Let's begin with our starting design, a nanobody of 121 residues, modelled against a largely helical face of a GYD family protein from Archaea.

Here is the target: MFVVLGNWTEQGIKNVKDAPNRAKVAKDMVEKAGGKMQTFYTLGKCDFVSIIELPKEDDVMAILLCLGSMGNVRTITMKAWSESQVAKMLATPHP

And here is the nanobody: QVQLVESGGGLVQPGGSLRLSCAASGIIFEIFMEGWYRQAPGKQRELVARSIDEAMTEYADSVKGRFTISRDNDKSTVYLQMNSLKPEDTAVYYCNIFALDDTTKRFKFSWGQGTQVTVSS

Predicted structure:
């Protein structure tokens, strides 16, 4: 699972009316690669947050490079684990 | 495996037109992003046009209004219509696409081998 923190570039904010279409295009790429994506627009230091689940991590990088090359967003991407995944990692194998 | 075959280059007089084609094979689904780049002798490769869709299409300033990028997803083919050609448009033109490779099942950027366009009187 990946958490993507995004900000509009100068070009991106000038054309912010296109942001829902940009998100739809990104979601289509993620879904075609076998994943899921949800995007939230936020107040504060980030302009949006996307949650991406993909089977292959390299596809996250490739999609971000493709979309980032259009010059509308800048992103910080973090790999993330759910609470249940972390709980499994912390489960102690005790006799 | 993704393979790109460019065609439609050649010699043309100033003011003329050419249509470049880039046929893609070895992809799954559709082309998600297409681009054309060019490299003149002694210069770095530069963007000519790239597009994800109509809302996200970019042209180099030097070609705006003269060149048009398009895609035919049914044929997996990308086009560059070049009108009102000038001597400064002389270069090797390269197709670039973003798509899923049918062998690796991974997204990748893929490049063609290039086609020469020469604008000379």
């Amino acid at each position: 699972m990946f958490v993507v923190l995004g900000n509009w570039t100068e070009q991106g904010i000038k054309n912010v009316k296109d942001a829902p279409n940009r998100a739809k295009v990104a979601k289509d790429m993620v879904e075609k690669a076998g994943g899921k994506m949800q995007t939230f627009y936020t107040l504060g230091k980030c302009d949006f947050v996307s949650i991406i689940e993909l089977p292959k991590e390299d596809d996250v990088m490739a999609i971000l490079l493709c979309l980032g090359s259009m010059g509308n967003v800048r992103t910080i991407t973090m790999k993330a684990w759910s609470e249940s995944q972390v709980a499994k990692m912390l489960a102690t194998p005790h006799p | 495996q993704v393979q790109l075959v460019e065609s439609g280059g050649g010699l043309v007089q100033p003011g003329g037109s050419l249509r470049l084609s880039c046929a893609a094979s070895g992809i799954i689904f559709e082309i998600f992003m297409e681009g054309w780049y060019r490299q003149a002798p002694g210069k770095q490769r530069e963007l000519v046009a790239r597009s994800i869709d109509e809302a996200m299409t970019e042209y180099a300033d030097s070609v705006k209004g003269r060149f048009t990028i398009s895609r035919d997803n049914d044929k997996s083919t990308v086009y560059l219509q070049m009108n009102s050609l000038k001597p400064e448009d002389t270069a090797v033109y390269y197709c670039n696409i973003f798509a899923l490779d049918d062998t690796t099942k991974r997204f990748k950027f893929s490049w063609g081998q290039g086609t020469q366009v020469t604008v000379s009187s």

Numbering runs sequentially along each chain, with no antibody scheme. Every structure here is predicted, and every outcome comes from comparing computed interfaces, not from measurement.

The binder's CDR3 lays Phe98, Phe107 and Phe109 across a hydrophobic patch that includes the target's Met29, Ile63 and Cys66. CDR1 leans on the target's Lys32, while CDR2 reaches its Arg22, Val25 and Met70. Each candidate is made from, and compared with, the best design so far, which we'll call the baseline.

## Candidate 1: Met33

We start with leucine in place of the binder's Met33, a CDR1 residue resting against the target's Cys66 and Met70. In terms of predicted binding, this is a step backward. Leucine keeps only Cys66, and the binder's Phe107 loses its hold on target Asp59. Either loss may matter, and methionine stays.

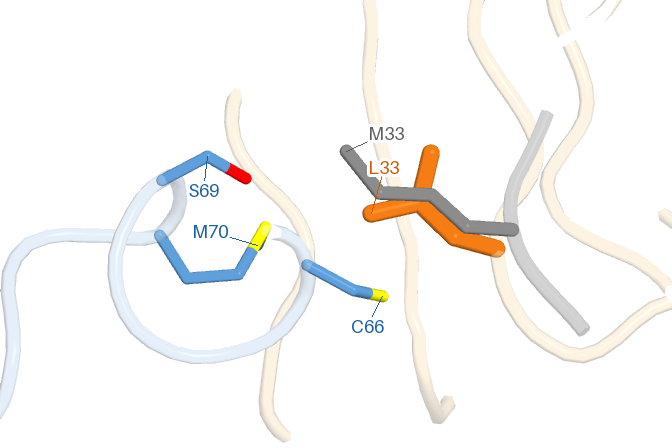
Leucine in place of Met33 near target Cys66, Ser69 and Met70, with the old side chain gray, the new one orange and target residues blue. Each close-up shows one of several predicted models, with close polar atoms joined by dashes; only those that persist from model to model count as bonds in the text.

## Candidate 2: Arg50 and Met56

Now we put aspartate in place of both Arg50 and Met56 in CDR2. The arginine hydrogen-bonds to the target's Ser69 backbone, and the methionine lies against target Arg22 and Val25. Assuming the binder acquires both, the complex is expected to be less stable. Asp56 gains a salt bridge to target Arg22 and a hydrogen bond to Asn72, but Asp50 loses Ser69. That loss may outweigh the gains, though we can't separate the mutations.

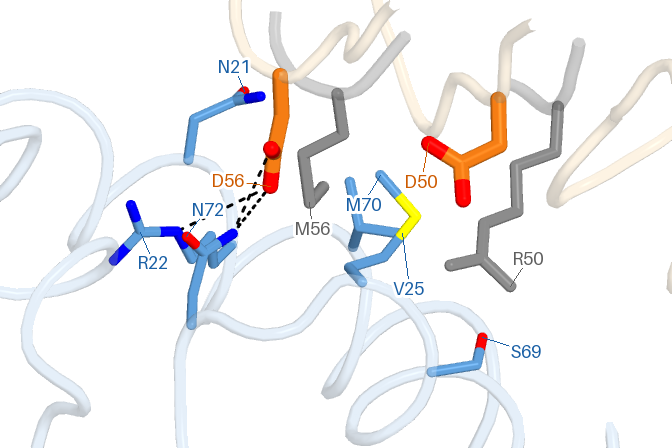
Aspartates in place of Arg50 and Met56, with target Asn21, Arg22, Val25, Ser69, Met70 and Asn72.

## Candidate 3: Phe29 and Lys105

Next come tyrosine in place of the binder's Phe29, which rests on target Lys32, and tryptophan in place of its Lys105, which grazes target Lys56 and Asp59. With these in place, predicted binding is weaker. Tyr29 keeps Lys32, Trp105 only brushes Asp59, and the binder's Met56 leaves target Val25. The added bulk seems to buy nothing, and we keep neither.

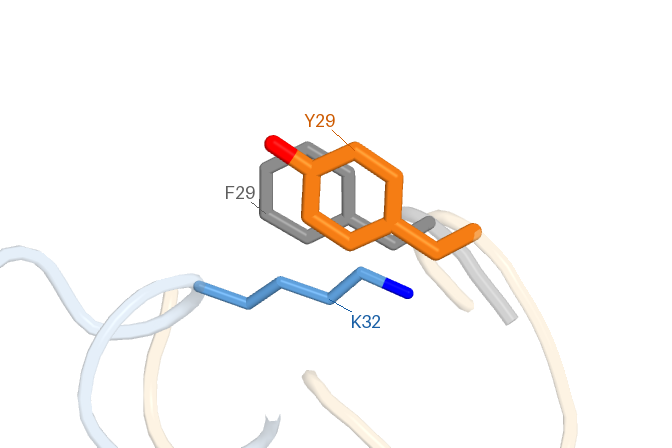
Tyrosine in place of Phe29, beside target Lys32.

## Candidate 4: Ala55

What about leucine in place of Ala55, a CDR2 residue just skimming the target's Asp18 and Asn21? For predicted binding, it is neither a gain nor a loss. Leucine settles against Asn21, but the binder's Asp53 loses its hydrogen bond to that residue, and neighboring contacts shuffle. The changes plausibly cancel, and alanine stays.

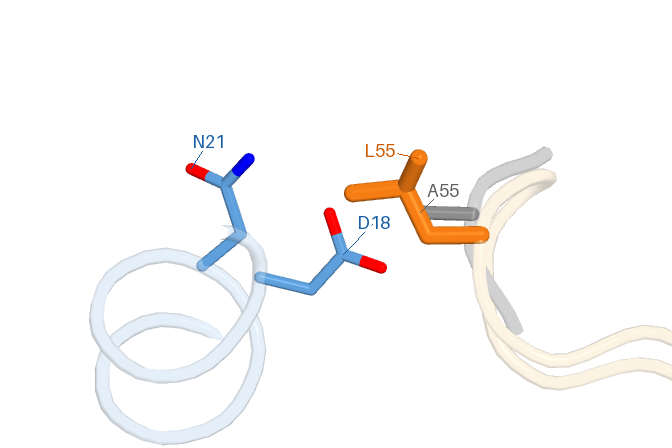
Leucine in place of Ala55, near target Asp18 and Asn21.

## Candidate 5: Phe32

Back in CDR1, we try tyrosine in place of Phe32, which sits against the target's Met29 and Lys32. The modelled complex is about as stable as before. Tyrosine hydrogen-bonds to target Asp28 but gives up Lys32, and the binder's Phe107 loses its backbone bond to target Asp59. This looks like another even trade, and the baseline stands.

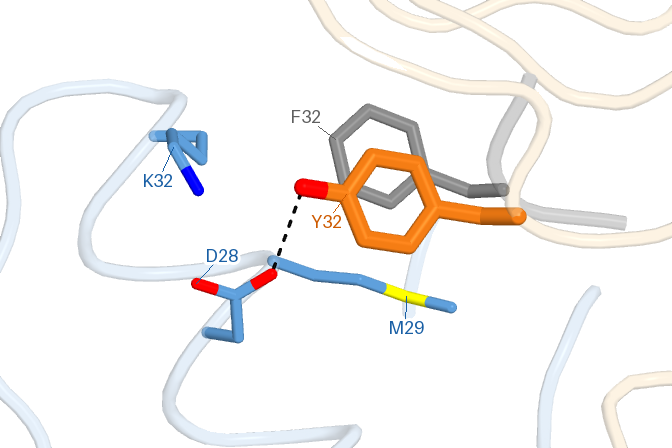
Tyrosine in place of Phe32, with target Asp28, Met29 and Lys32.

## Candidate 6: Arg106

Consider lysine in place of Arg106. This CDR3 arginine lies along the target's Lys56 and Asp58, forming a salt bridge with the latter. With lysine there, computed binding is weaker. The salt bridge survives but the packing goes, which suggests that arginine's broad, flat tip supplies more than charge.

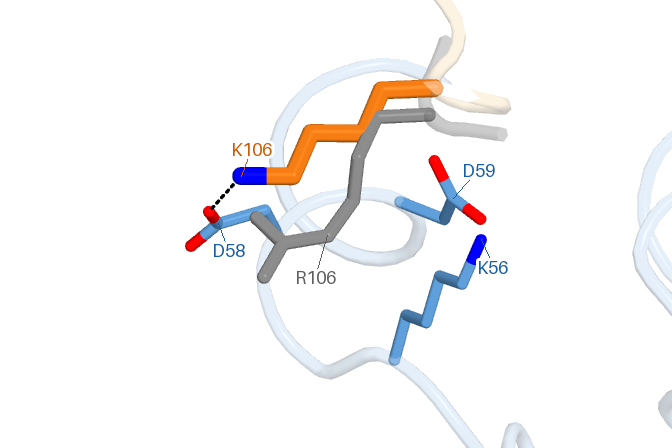
Lysine in place of Arg106, near target Lys56, Asp58 and Asp59.

## Candidate 7: Ile52

Now take asparagine in place of Ile52, where CDR2 meets the target's Val25 and Met70. In terms of predicted binding, this is a large step backward. The binder can no longer be placed reliably, so we have no new contacts to read. A polar amide probably suits this greasy surface poorly.

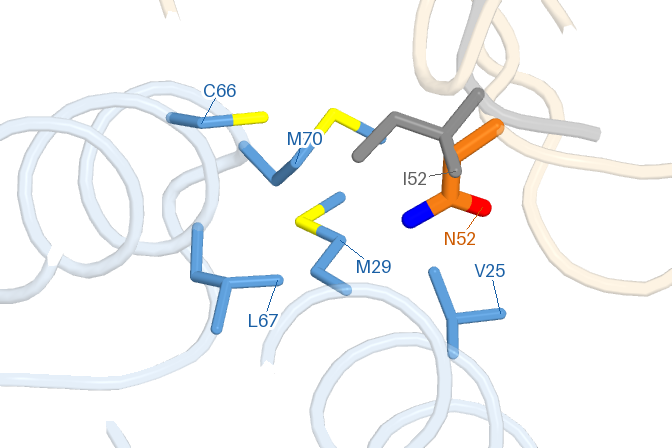
Asparagine in place of Ile52, with target Val25, Met29, Cys66, Leu67 and Met70.

## Candidate 8: Met56 and Leu100

Here we have glutamate in place of the binder's Met56, which touches target Arg22 and Val25, and tyrosine in place of its Leu100, which touches target Lys32. Assuming the binder acquires both, the complex is predicted to be more stable, and this becomes our baseline.

Glu56 forms a salt bridge with target Arg22 and a hydrogen bond to Asn72, despite the like charge of Asp18 nearby. Tyr100 makes only glancing contact. Glutamate looks the likelier contributor, but it isn't tested alone, and remember that aspartate makes the same bonds in a losing pair.

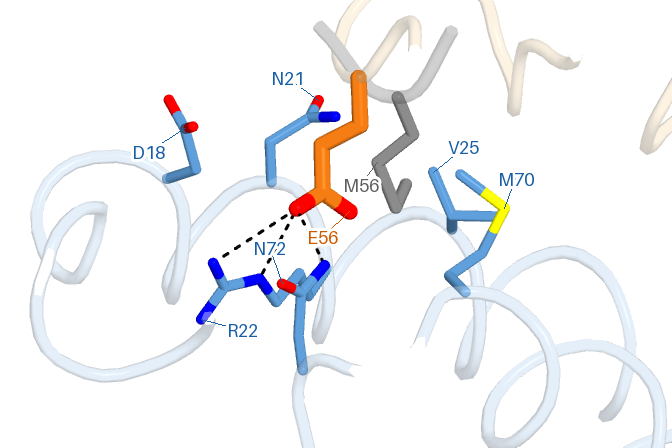
Glutamate in place of Met56, with target Asp18, Asn21, Arg22, Val25, Met70 and Asn72.

## Candidate 9: Ile52

We return to the spot facing target Val25 and Met70, with leucine in place of the binder's Ile52. With this mutation, predicted binding is stronger, and we carry it forward. Leucine keeps both contacts and also reaches target Leu67. The two side chains are isomers, so the benefit probably comes from shape, with the branch sitting farther from the backbone.

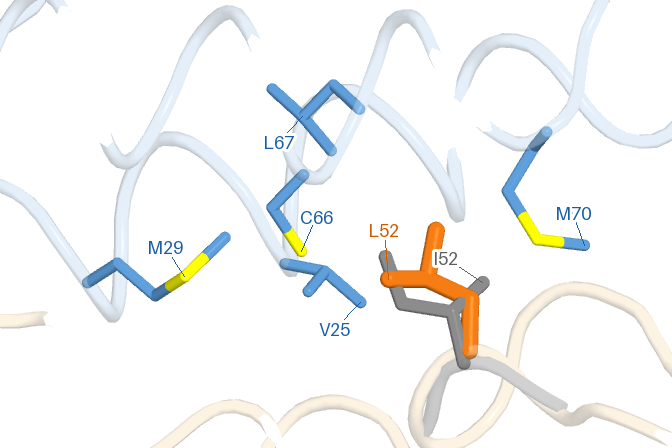
Leucine in place of Ile52, with target Val25, Met29, Cys66, Leu67 and Met70.

## Candidate 10: Phe107

Next is isoleucine in place of Phe107. This CDR3 residue covers the target's Met29, Ala33, Asp59 and Ile63, with a backbone hydrogen bond to Asp59. For computed binding, the mutation is a setback. Isoleucine loses Ala33 and the hydrogen bond, and new contacts elsewhere apparently can't make up for the missing ring.

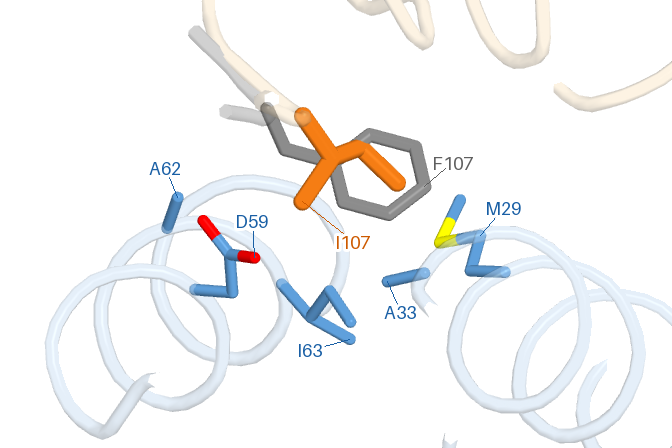
Isoleucine in place of Phe107, among target Met29, Ala33, Asp59, Ala62 and Ile63.

## Candidate 11: Leu52 and Lys105

Now the binder gets arginine in place of Leu52 and tyrosine in place of Lys105. The leucine nestles among target Val25, Leu67 and Met70, and the lysine has a backbone hydrogen bond to target Lys56. With both, we expect a far less stable complex. No trustworthy arrangement emerges. Burying a charge at position 52 is the natural suspect, though tyrosine may contribute.

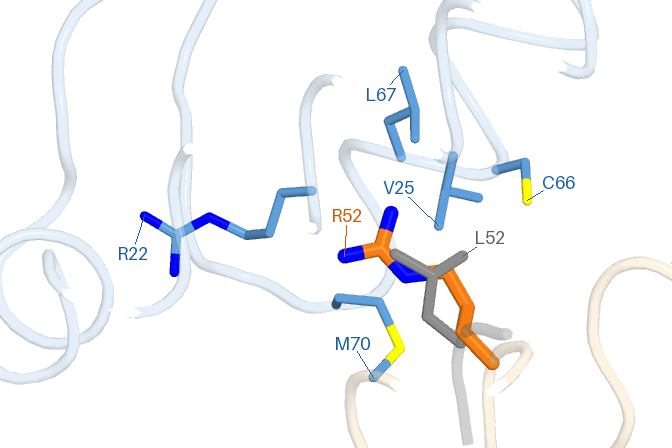
Arginine in place of Leu52, with target Arg22, Val25, Cys66, Leu67 and Met70.

## Candidate 12: Thr104

Let's try alanine in place of Thr104, a CDR3 residue that scarcely reaches target Lys56. With alanine there, predicted binding is about the same. The contact remains faint, so this side chain probably matters little. We keep threonine.

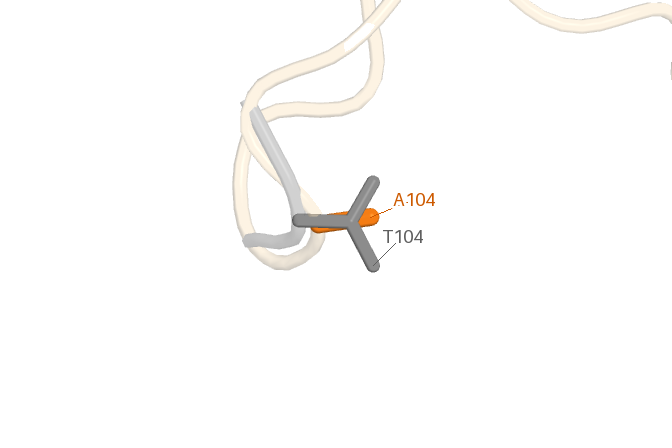
Alanine in place of Thr104, with no target residue close enough to draw.

## Candidate 13: Phe32 and Phe98

This candidate has leucine in place of the binder's Phe32 and tyrosine in place of its Phe98. Both rings touch target Met29; the first also meets Lys32, and the second Ala62, Ile63 and Cys66. In predicted binding, the pair is a long step backward. The model finds no convincing placement. A hydroxyl in a hydrophobic patch could be responsible, as could the lost ring at position 32.

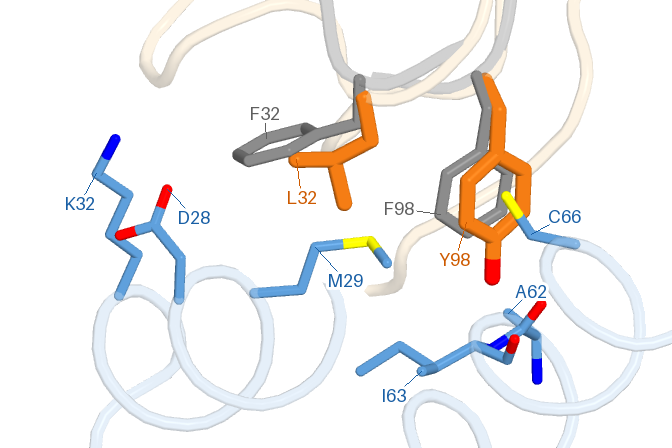
Leucine in place of Phe32 and tyrosine in place of Phe98, laid onto the earlier design's pose, with target Asp28, Met29, Lys32, Ala62, Ile63 and Cys66.

## Candidate 14: Met33

On the present baseline, we revisit leucine in place of the binder's Met33, still against target Cys66 and Met70. If the binder takes it, the complex is predicted to be as stable as before. This time leucine holds both contacts, which may be why the earlier penalty disappears. Methionine stays.

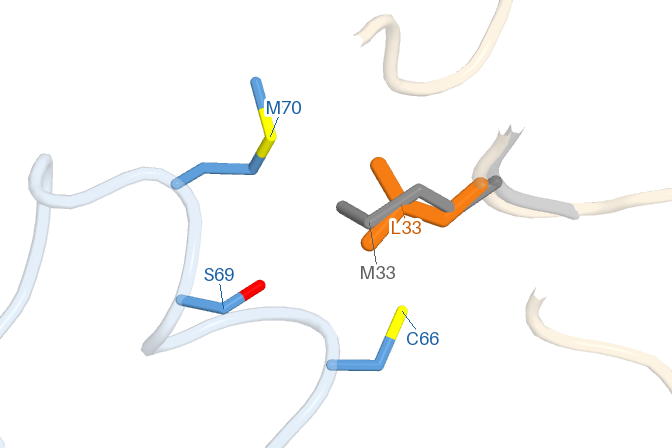
Leucine in place of Met33, near target Cys66, Ser69 and Met70.

## Candidate 15: Phe29

How about leucine in place of Phe29, the CDR1 ring lying on target Lys32? With leucine there, modelled binding is weaker. It still touches Lys32, so the contacts don't explain the drop.

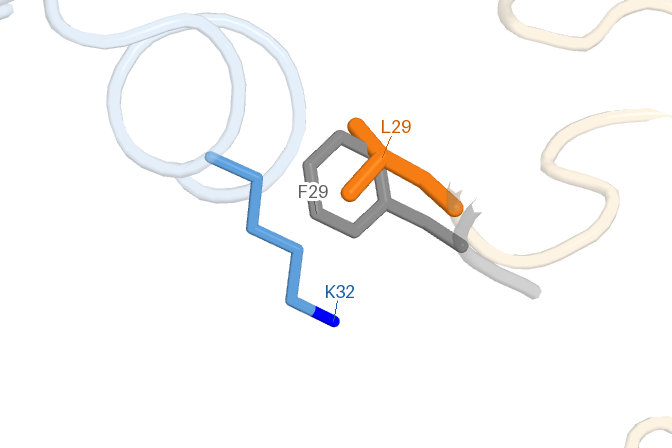
Leucine in place of Phe29, beside target Lys32.

## Candidate 16: Ala55 and Phe98

Now we pair asparagine in place of the binder's Ala55, which rests on target Asn21, with tryptophan in place of its Phe98, amid target Met29, Ala62, Ile63 and Cys66. In terms of predicted binding, this is a major loss. The binder's position becomes uncertain. Tryptophan may be too large for the site, although we can't clear asparagine.

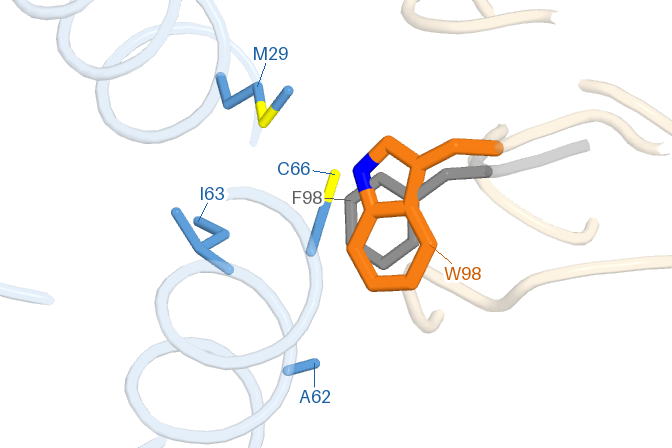
Tryptophan in place of Phe98, among target Met29, Ala62, Ile63 and Cys66.

## Candidate 17: Glu58

Take glutamine in place of Glu58, a CDR2 residue only brushing target Met70. Assuming the binder acquires it, the complex is predicted to be more stable, and we have a new baseline. Glutamine lies against Met70 and hydrogen-bonds to its backbone. The likely reason is that an amide can donate a hydrogen bond, which a charged carboxylate cannot. Nearby, the binder's Leu52 gains contact with target Arg22, and its Glu56 with target Met70.

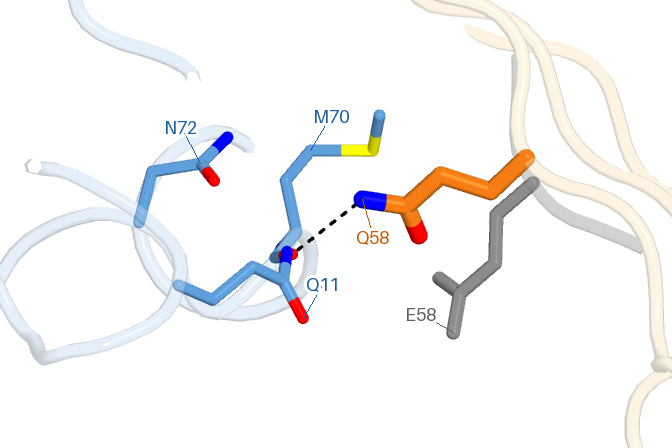
Glutamine in place of Glu58, near target Gln11, Met70 and Asn72.

## Candidate 18: Glu54

Next comes serine in place of Glu54, a CDR2 residue with no lasting contact on the target. With serine there, predicted binding is about the same. It finds no steady partner either, presumably explaining the indifference, and we keep glutamate.

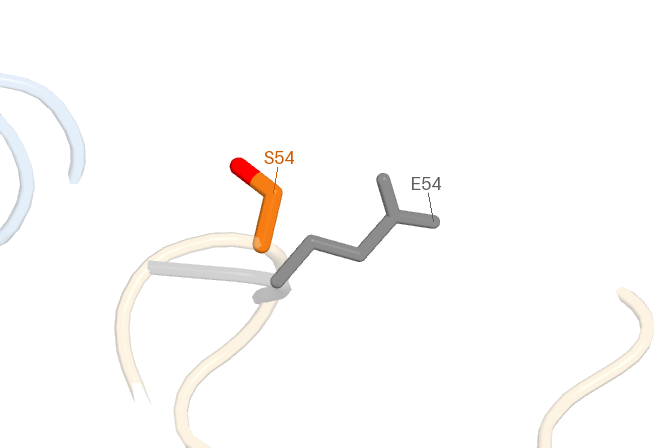
Serine in place of Glu54, with no target residue near enough to draw.

## Candidate 19: Met33

With Gln58 now in the binder, we again put leucine in place of Met33, which touches target Cys66 and Met70. For predicted binding, it is neither a gain nor a loss. Leucine preserves both contacts, which seems enough, although the binder's Leu52 slips off target Arg22. The baseline stands.

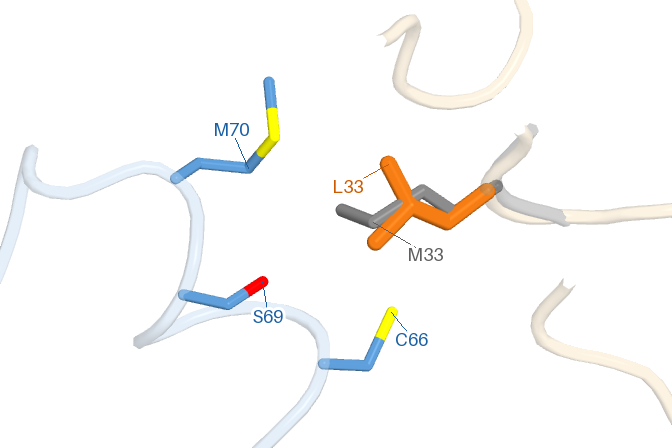
Leucine in place of Met33, with target Cys66, Ser69 and Met70.

## What this target wants

Our best design is candidate 17: QVQLVESGGGLVQPGGSLRLSCAASGIIFEIFMEGWYRQAPGKQRELVARSLDEAETQYADSVKGRFTISRDNDKSTVYLQMNSLKPEDTAVYYCNIFAYDDTTKRFKFSWGQGTQVTVSS

It carries leucine in place of Ile52, glutamate in place of Met56, glutamine in place of Glu58 and tyrosine in place of Leu100. Its predicted binding is far better than the starting design's, and its interface is modelled with confidence.

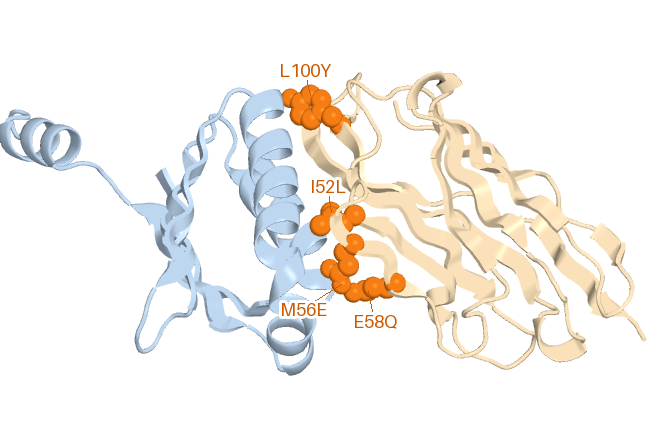
The whole final complex, with the target pale blue, the binder pale orange and side chains that differ from the start as orange spheres.

So what do the predictions favor? First, they favor phenylalanines at binder positions 98 and 107, over the target's Met29 and Ile63. Isoleucine falls short at 107, and both replacements at 98 fare very badly, though each comes with another mutation. The binder's Phe109 and Phe32 extend this surface, and its position 33 accepts methionine or, on the later baselines, leucine.

Second, they favor a hydrophobic side chain at binder position 52, with leucine the best tried, and polar partners around it: Arg50 for the target's Ser69 backbone, Gln58 for its Met70 backbone, and probably Glu56 for its Arg22 and Asn72. Elsewhere they favor keeping the binder's Phe29 on target Lys32, and its Arg106 on target Asp58.

Finally, the predictions argue against polar or charged groups at position 52, and probably against added bulk or a hydroxyl at 98. Mutations at binder positions 54 and 104, which hardly meet the target, bring nothing. The modelled gains come mainly with new CDR2 contacts that leave the hydrophobic center intact.